The target was a SUF system NifU family Fe-S cluster assembly protein from Spirochaetales, or possibly one domain of it.

Target sequence: MTIEDELYREIILDNYKSKKNRGTLENATLKSEGANPSCGDELELFVELDGKTIKRATYEGAGCSICCASANMLCDAVSGRDLDEVRDVLRRFKAMLLEGGDADFPDELSDLEAMEGVKQYPVRIKCALLSWSTLELMLRKNEDAPQPGAQ

Starting minibinder, 91 residues: QNRRKQVVNTTPEKAQRLKDKRVGENMLVTEIRPGRFLLEWRKPGSHSEKDIRKFLIIYKKGRLRLYIVKNDAESKRLAKEAIEKIKKVLQ

Backbone model:
Amino acid sequence: MTIEDELYREIILDNYKSKKNRGTLENATLKSEGANPSCGDELELFVELDGKTIKRATYEGAGCSICCASANMLCDAVSGRDLDEVRDVLRRFKAMLLEGGDADFPDELSDLEAMEGVKQYPVRIKCALLSWSTLELMLRKNEDAPQPGAQ
Amino acid sequence: QNRRKQVVNTTPEKAQRLKDKRVGENMLVTEIRPGRFLLEWRKPGSHSEKDIRKFLIIYKKGRLRLYIVKNDAESKRLAKEAIEKIKKVLQ
Repeated sequence: MTIEDELYREIILDNYKSKKNRGTLENATLKSEGANPSCGDELELFVELDGKTIKRATYEGAGCSICCASANMLCDAVSGRDLDEVRDVLRRFKAMLLEGGDADFPDELSDLEAMEGVKQYPVRIKCALLSWSTLELMLRKNEDAPQPGAQ
Repeated sequence: QNRRKQVVNTTPEKAQRLKDKRVGENMLVTEIRPGRFLLEWRKPGSHSEKDIRKFLIIYKKGRLRLYIVKNDAESKRLAKEAIEKIKKVLQ
């Protein structure tokens, strides 16, 4: 096991153990559920969207350490960001796992790079992506809804 | 969560100065591969492997970052010292 593999494992473990982003969100304006029947992962994602900015994201769920760690990382990555930035992060994270994209994120998002190692375990890729796929669906549904005061 | 520390913004040429460099009496940096360095600290006077602490140093896109591999109190303290010594080497 390389020193980089050891580091990535420790980063994933930190995010799995973190309670920072776990829980329901009282002011949530969007809520979506995701499930991965293959491994039994289930999650709920809660987002407070204020105009074009995600003010806060949280999650609840039961799943493997990869799924929970990825959900925690997602919440850190999107809280306080506008939707264009969020979509770019989402696109780059999916590309890293599915399309050989570069594992290169800004300093505040560098924990996401630890998920690159999950590519070696195809069964675990679905775990890492569940929260991000849930977010993607949530945002597409919101975009398709009539927006207050805008057309 | 506090495992990653920003060290300095620098050039690839300056970052390369870390290759096989003693950055303090008890801290040796070796190159694993381009842009990837291992910093090992050894407790003075100890021959025990449990008195070694390791840090991964990554250069990427103009930024040099240090990662604490084992998240214990001694490693957190040593990370601050390592960052100061690395900055001196690269100055």

The site combined a helical stretch of the target, from Ile3 to Asp14, with an acidic loop and adjoining helix, from Asp102 to Glu113. The binder faced it with strands and loops. All structures and effects on binding described here were computed, and none was measured in the laboratory.

## Mutant 1: Ile68→Met

The substitution Ile68→Met, in binder strand 6, left the ranking about where it was. Both side chains only grazed target Leu7, and although contacts shifted elsewhere, they brought no net predicted benefit. The starting sequence remained the working design.

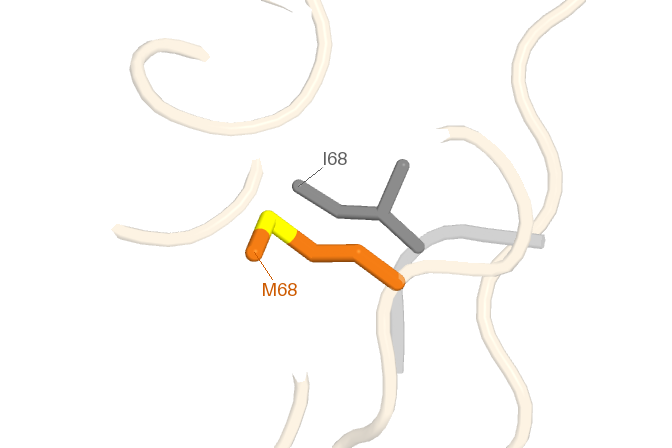
Ile68→Met, with the old side chain gray and the new one orange; target residues, blue in close-ups, are too distant to appear here. The close-ups each come from a single predicted structure, whose polar contacts are dashed; only those that persist from model to model count as bonds in the text.

## Mutant 2: Val69→Leu

With Val69→Leu, in a binder loop, predicted binding was essentially unchanged. Valine had rested against target Ile3 and Glu6, whereas leucine lay against Ile3 and Leu7. Either branched hydrophobic side chain apparently suited this helical surface, and valine was retained.

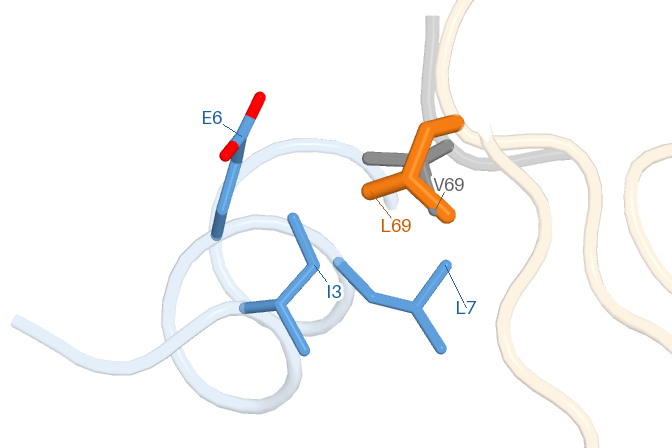
Val69→Leu beside target Ile3, Glu6 and Leu7.

## Mutant 3: Arg3→Tyr

The loop substitution Arg3→Tyr was predicted to bind better. Arginine had formed salt bridges with target Glu10 and Asp14, while tyrosine found no lasting partner. However, binder Arg4 moved from target Asp107 and Ser110 to lie against Ile11 and pair with Asp14, and binder Lys5 gained a hydrogen bond to the backbone of target Asp107. The benefit may therefore have come from rearranging the loop. Tyr3 entered the working design.

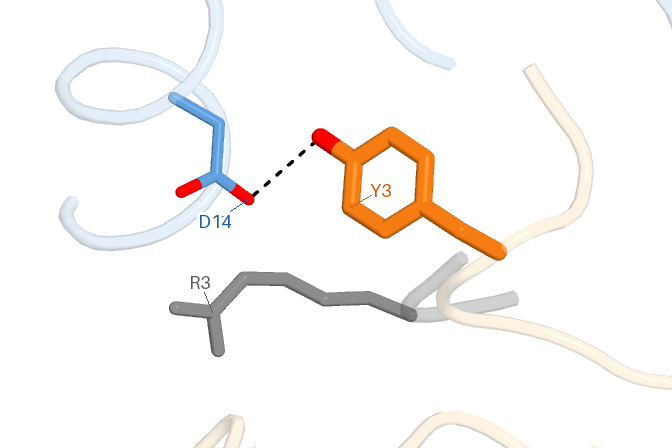
Arg3→Tyr near target Asp14, with the old binder laid onto the new pose.

## Mutant 4: Ile68→Pro

Ile68→Pro came out ahead in the prediction and was carried forward. Proline, like isoleucine and methionine, scarcely reached target Leu7, but the neighbouring binder Tyr67 gained contact with target Ile11. Because proline restricts the backbone, it may have helped by positioning its neighbours.

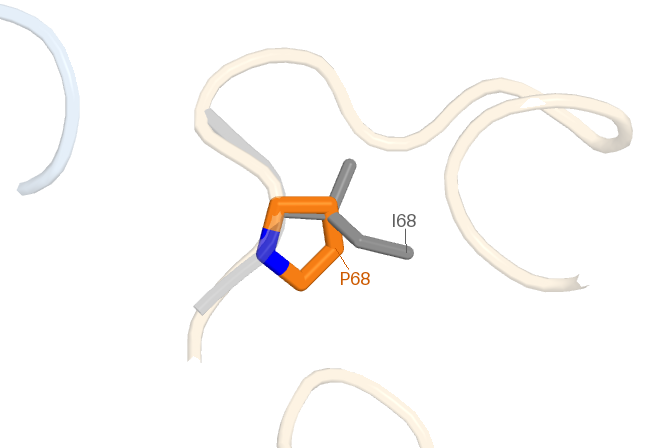
Ile68→Pro, with no target residue near enough to draw.

## Mutant 5: Val69→Ala

The Val69→Ala mutant ranked far lower than the working design. Valine's packing against target Ile3 and Glu6 gave way to glancing contact with Ile3 and Glu10. Binder Tyr67 also lost target Ile11, and binder Lys70 lost a salt bridge to target Glu6. Since leucine had been tolerated, alanine was probably too small to cover this patch.

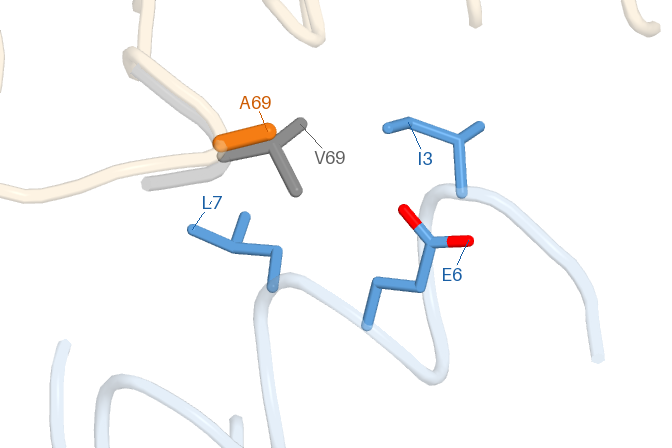
Val69→Ala with target Ile3, Glu6 and Leu7.

## Mutant 6: Arg77→Lys

Arg77→Lys, in binder helix 2, made no appreciable difference to the prediction and was not kept. Neither residue held a persistent contact with the target, and the exchange preserved the positive charge.

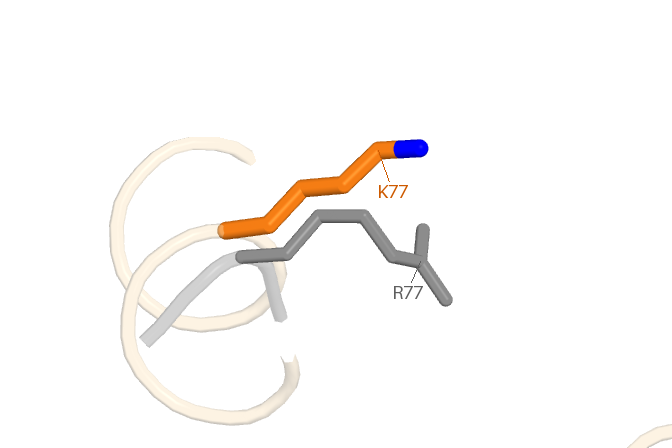
Arg77→Lys, with no target residue within drawing range.

## Mutant 7: Arg63→Tyr

After Arg63→Tyr, in strand 6, the design was predicted to bind far worse. Arginine had lightly brushed target Asp104, Phe105 and Asp107; tyrosine brushed only Asp107, and binder Tyr67 lost contact with target Ile11. A positive charge near the acidic loop may have mattered even without a steady salt bridge. Arginine stayed.

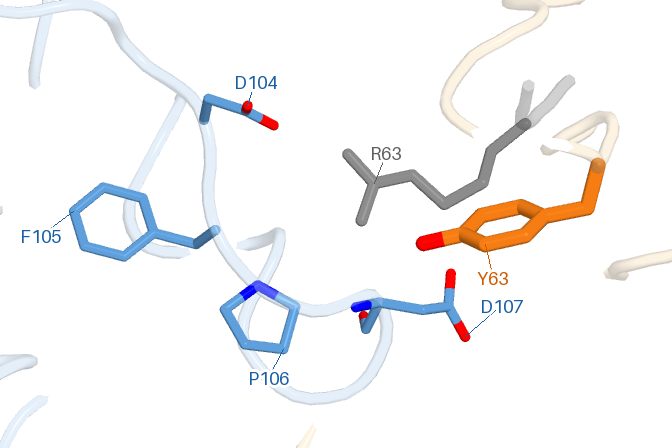
Arg63→Tyr beside target Asp104, Phe105, Pro106 and Asp107.

## Mutant 8: Val8→Ile

Val8→Ile, in binder strand 1, came out behind in the prediction and was set aside. Neither side chain engaged the target consistently, so the contacts offered no explanation.

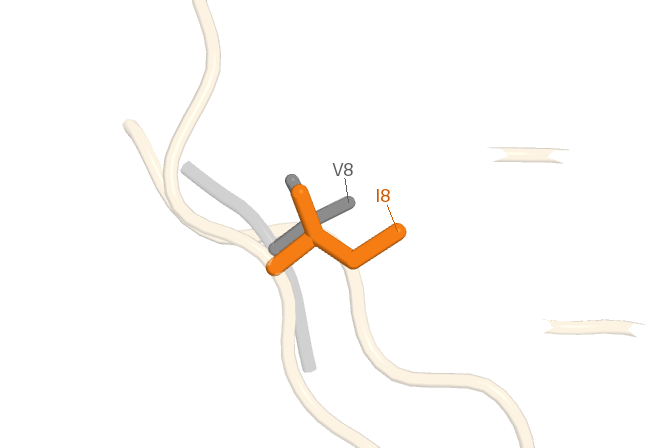
Val8→Ile, with no target residue close enough to show.

## Mutant 9: Ile58→Lys

The strand 5 substitution Ile58→Lys ranked far lower. Isoleucine had only skimmed target Glu4 and Tyr8, whereas lysine formed a hydrogen bond to Tyr8 and a salt bridge to Glu113. Elsewhere, binder Tyr67 lost a hydrogen bond to target Ser110, and binder Lys70 parted from target Glu6. The new bonds may not have repaid these losses and the cost of stripping water from a charged group. Isoleucine was retained.

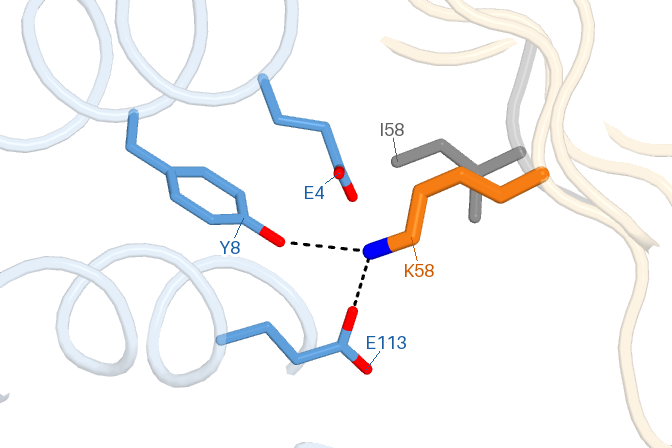
Ile58→Lys among target Glu4, Tyr8 and Glu113.

## Mutant 10: Lys5→Pro

With the loop substitution Lys5→Pro, the binder ranked higher and became the working design. Lysine had lain against target Asp107 and hydrogen-bonded to its backbone and to Ser110; proline made only faint contact with either. Binder Tyr3 settled against target Glu108, although binder Tyr67 lost target Ile11 and Ser110, and binder Lys70 lost its bridge to target Glu6. A stiffer loop might have outweighed those losses, but the contacts alone did not account for the gain.

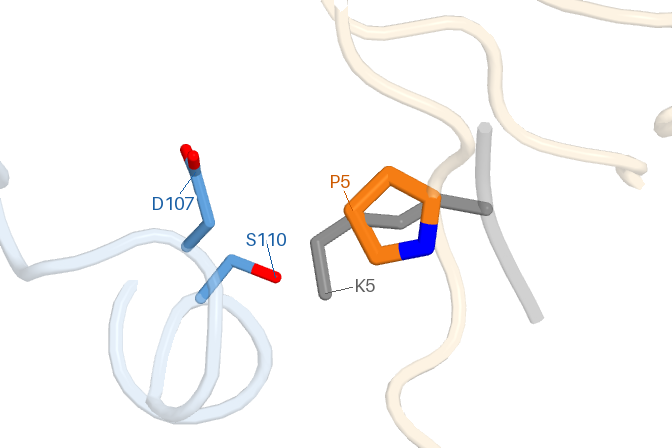
Lys5→Pro next to target Asp107 and Ser110.

## Mutant 11: Val7→Lys

Val7→Lys, in strand 1, fell far behind in the prediction. Lysine kept valine's packing against target Asp107 and added a salt bridge to it. Polar contacts also formed elsewhere, but binder Lys54 and Lys70 no longer rested against target Ile3 and Glu10, respectively. Valine favors strand geometry and may have supported a better overall fit, and it remained in place.

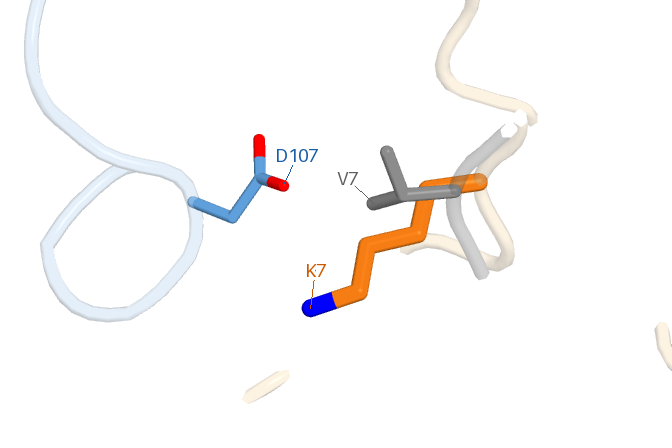
Val7→Lys beside target Asp107.

## Mutant 12: Arg33→Met

Arg33→Met, in strand 3, ranked about level with the working design and was not adopted. Arginine's salt bridge to target Glu4 disappeared with no replacement, as did the bridge from binder Lys60 to target Glu113. Binder Arg36 also paired with Glu4, which perhaps made Arg33 dispensable.

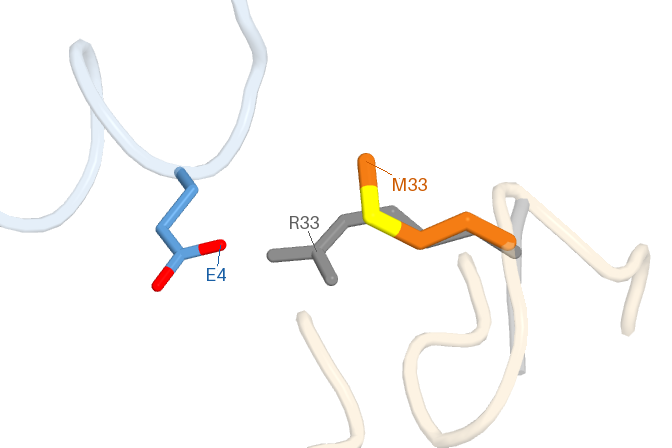
Arg33→Met near target Glu4.

## Mutant 13: Pro68→Trp

The Pro68→Trp mutant was predicted to bind worse. Despite its bulk, tryptophan also did little more than graze target Leu7. Binder Asn71 gained a hydrogen bond to target Asp14, but binder Lys61 and Lys70 lost salt bridges to target Asp102 and Glu10. As no residue tried at position 68 made substantial contact, the advantage of proline, which was kept, probably lay in backbone shape.

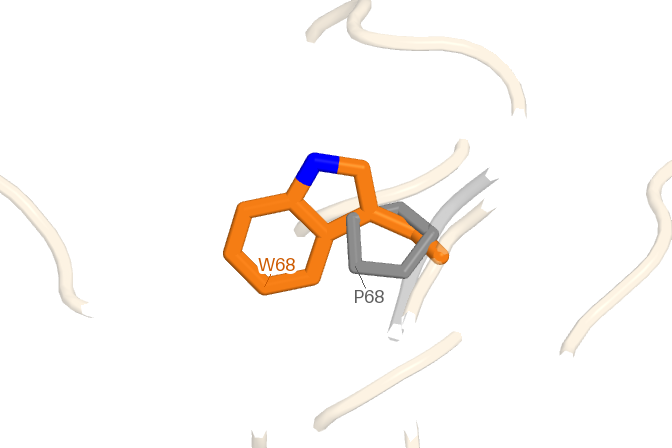
Pro68→Trp, with no target residue near enough to include.

## Mutant 14: Arg65→Pro

Arg65→Pro, in strand 6, came out far behind in the prediction and was dropped. Arginine had bridged target Asp107 and Glu113 and donated a hydrogen bond to the backbone of Phe105. Proline, which can do neither, hardly reached Asp107. The binder shifted, its Tyr3 leaving target Glu108 and its Arg4 leaving target Ile11 and Asp14. Both the missing charge and a distorted strand could have contributed.

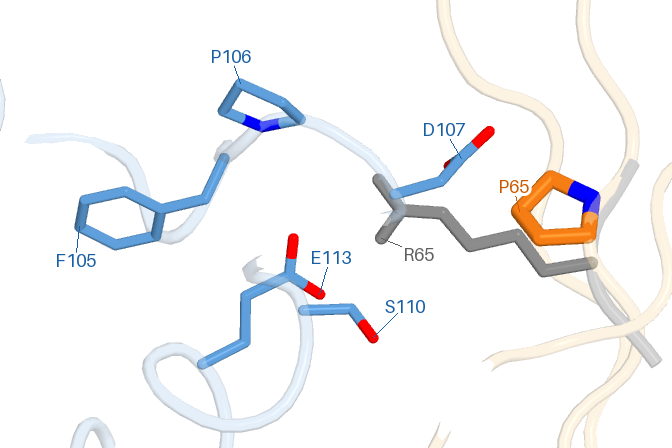
Arg65→Pro with target Phe105, Pro106, Asp107, Ser110 and Glu113.

## Mutant 15: Tyr67→Ser

With Tyr67→Ser, also in strand 6, the binder ranked lower. The aromatic ring had covered target Leu7, whereas serine made a hydrogen bond to target Ser110. The binder again moved, losing the same Tyr3 and Arg4 contacts while gaining others, including a salt bridge from its Lys60 to target Asp104. A small polar group apparently could not replace the ring's hydrophobic packing, and tyrosine stayed.

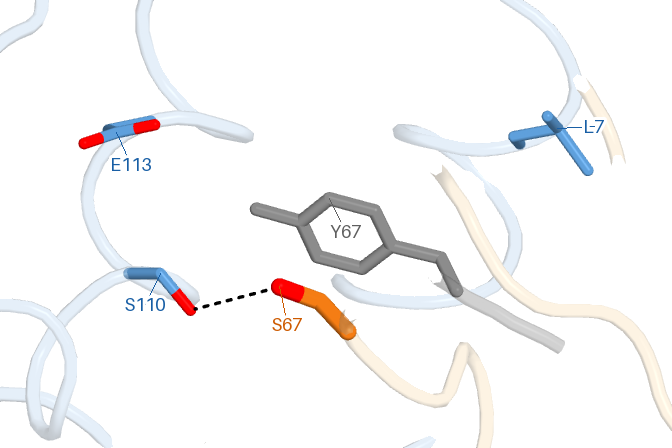
Tyr67→Ser beside target Leu7, Ser110 and Glu113.

## The resulting design

The best design carried Arg3→Tyr, Lys5→Pro and Ile68→Pro, and was predicted to bind far better than the start, with a confidently modelled interface.

Final sequence: QNYRPQVVNTTPEKAQRLKDKRVGENMLVTEIRPGRFLLEWRKPGSHSEKDIRKFLIIYKKGRLRLYPVKNDAESKRLAKEAIEKIKKVLQ

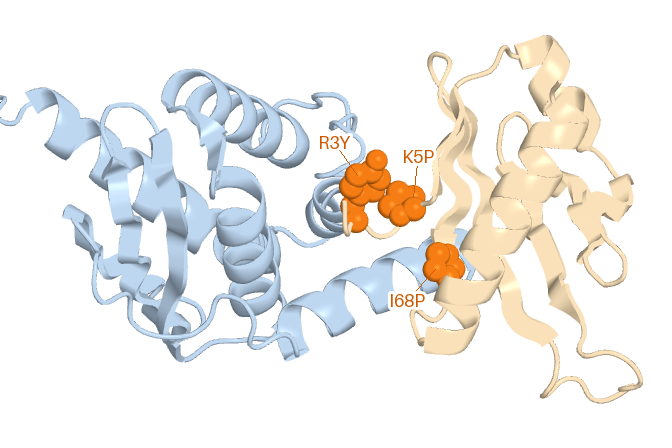
The final complex, with the target pale blue, the binder pale orange and the side chains that differ from the start as orange spheres.

Against the target's acidic loop and adjoining helix, the predictions favored positive side chains. Binder Arg65 paired with target Asp107 and Glu113, and binder Arg63 appeared important despite its light contact. Binder Lys60 and Lys61 added salt bridges there, though neither was varied. Against target Ile3 and Leu7, the predictions favored hydrophobic bulk: valine or leucine at binder position 69 and tyrosine at 67. Binder Arg36, Lys70 and Arg4 met the surrounding target Glu4, Glu10 and Asp14, respectively.

The predictions also favored tyrosine at binder position 3 and proline at 5 and 68, probably for their effects on local shape. They disfavored proline at 65, tyrosine at 63, small side chains at 67 and 69, isoleucine at 8, and lysine in place of the hydrophobic residues at 7 and 58, even though each lysine made a new salt bridge.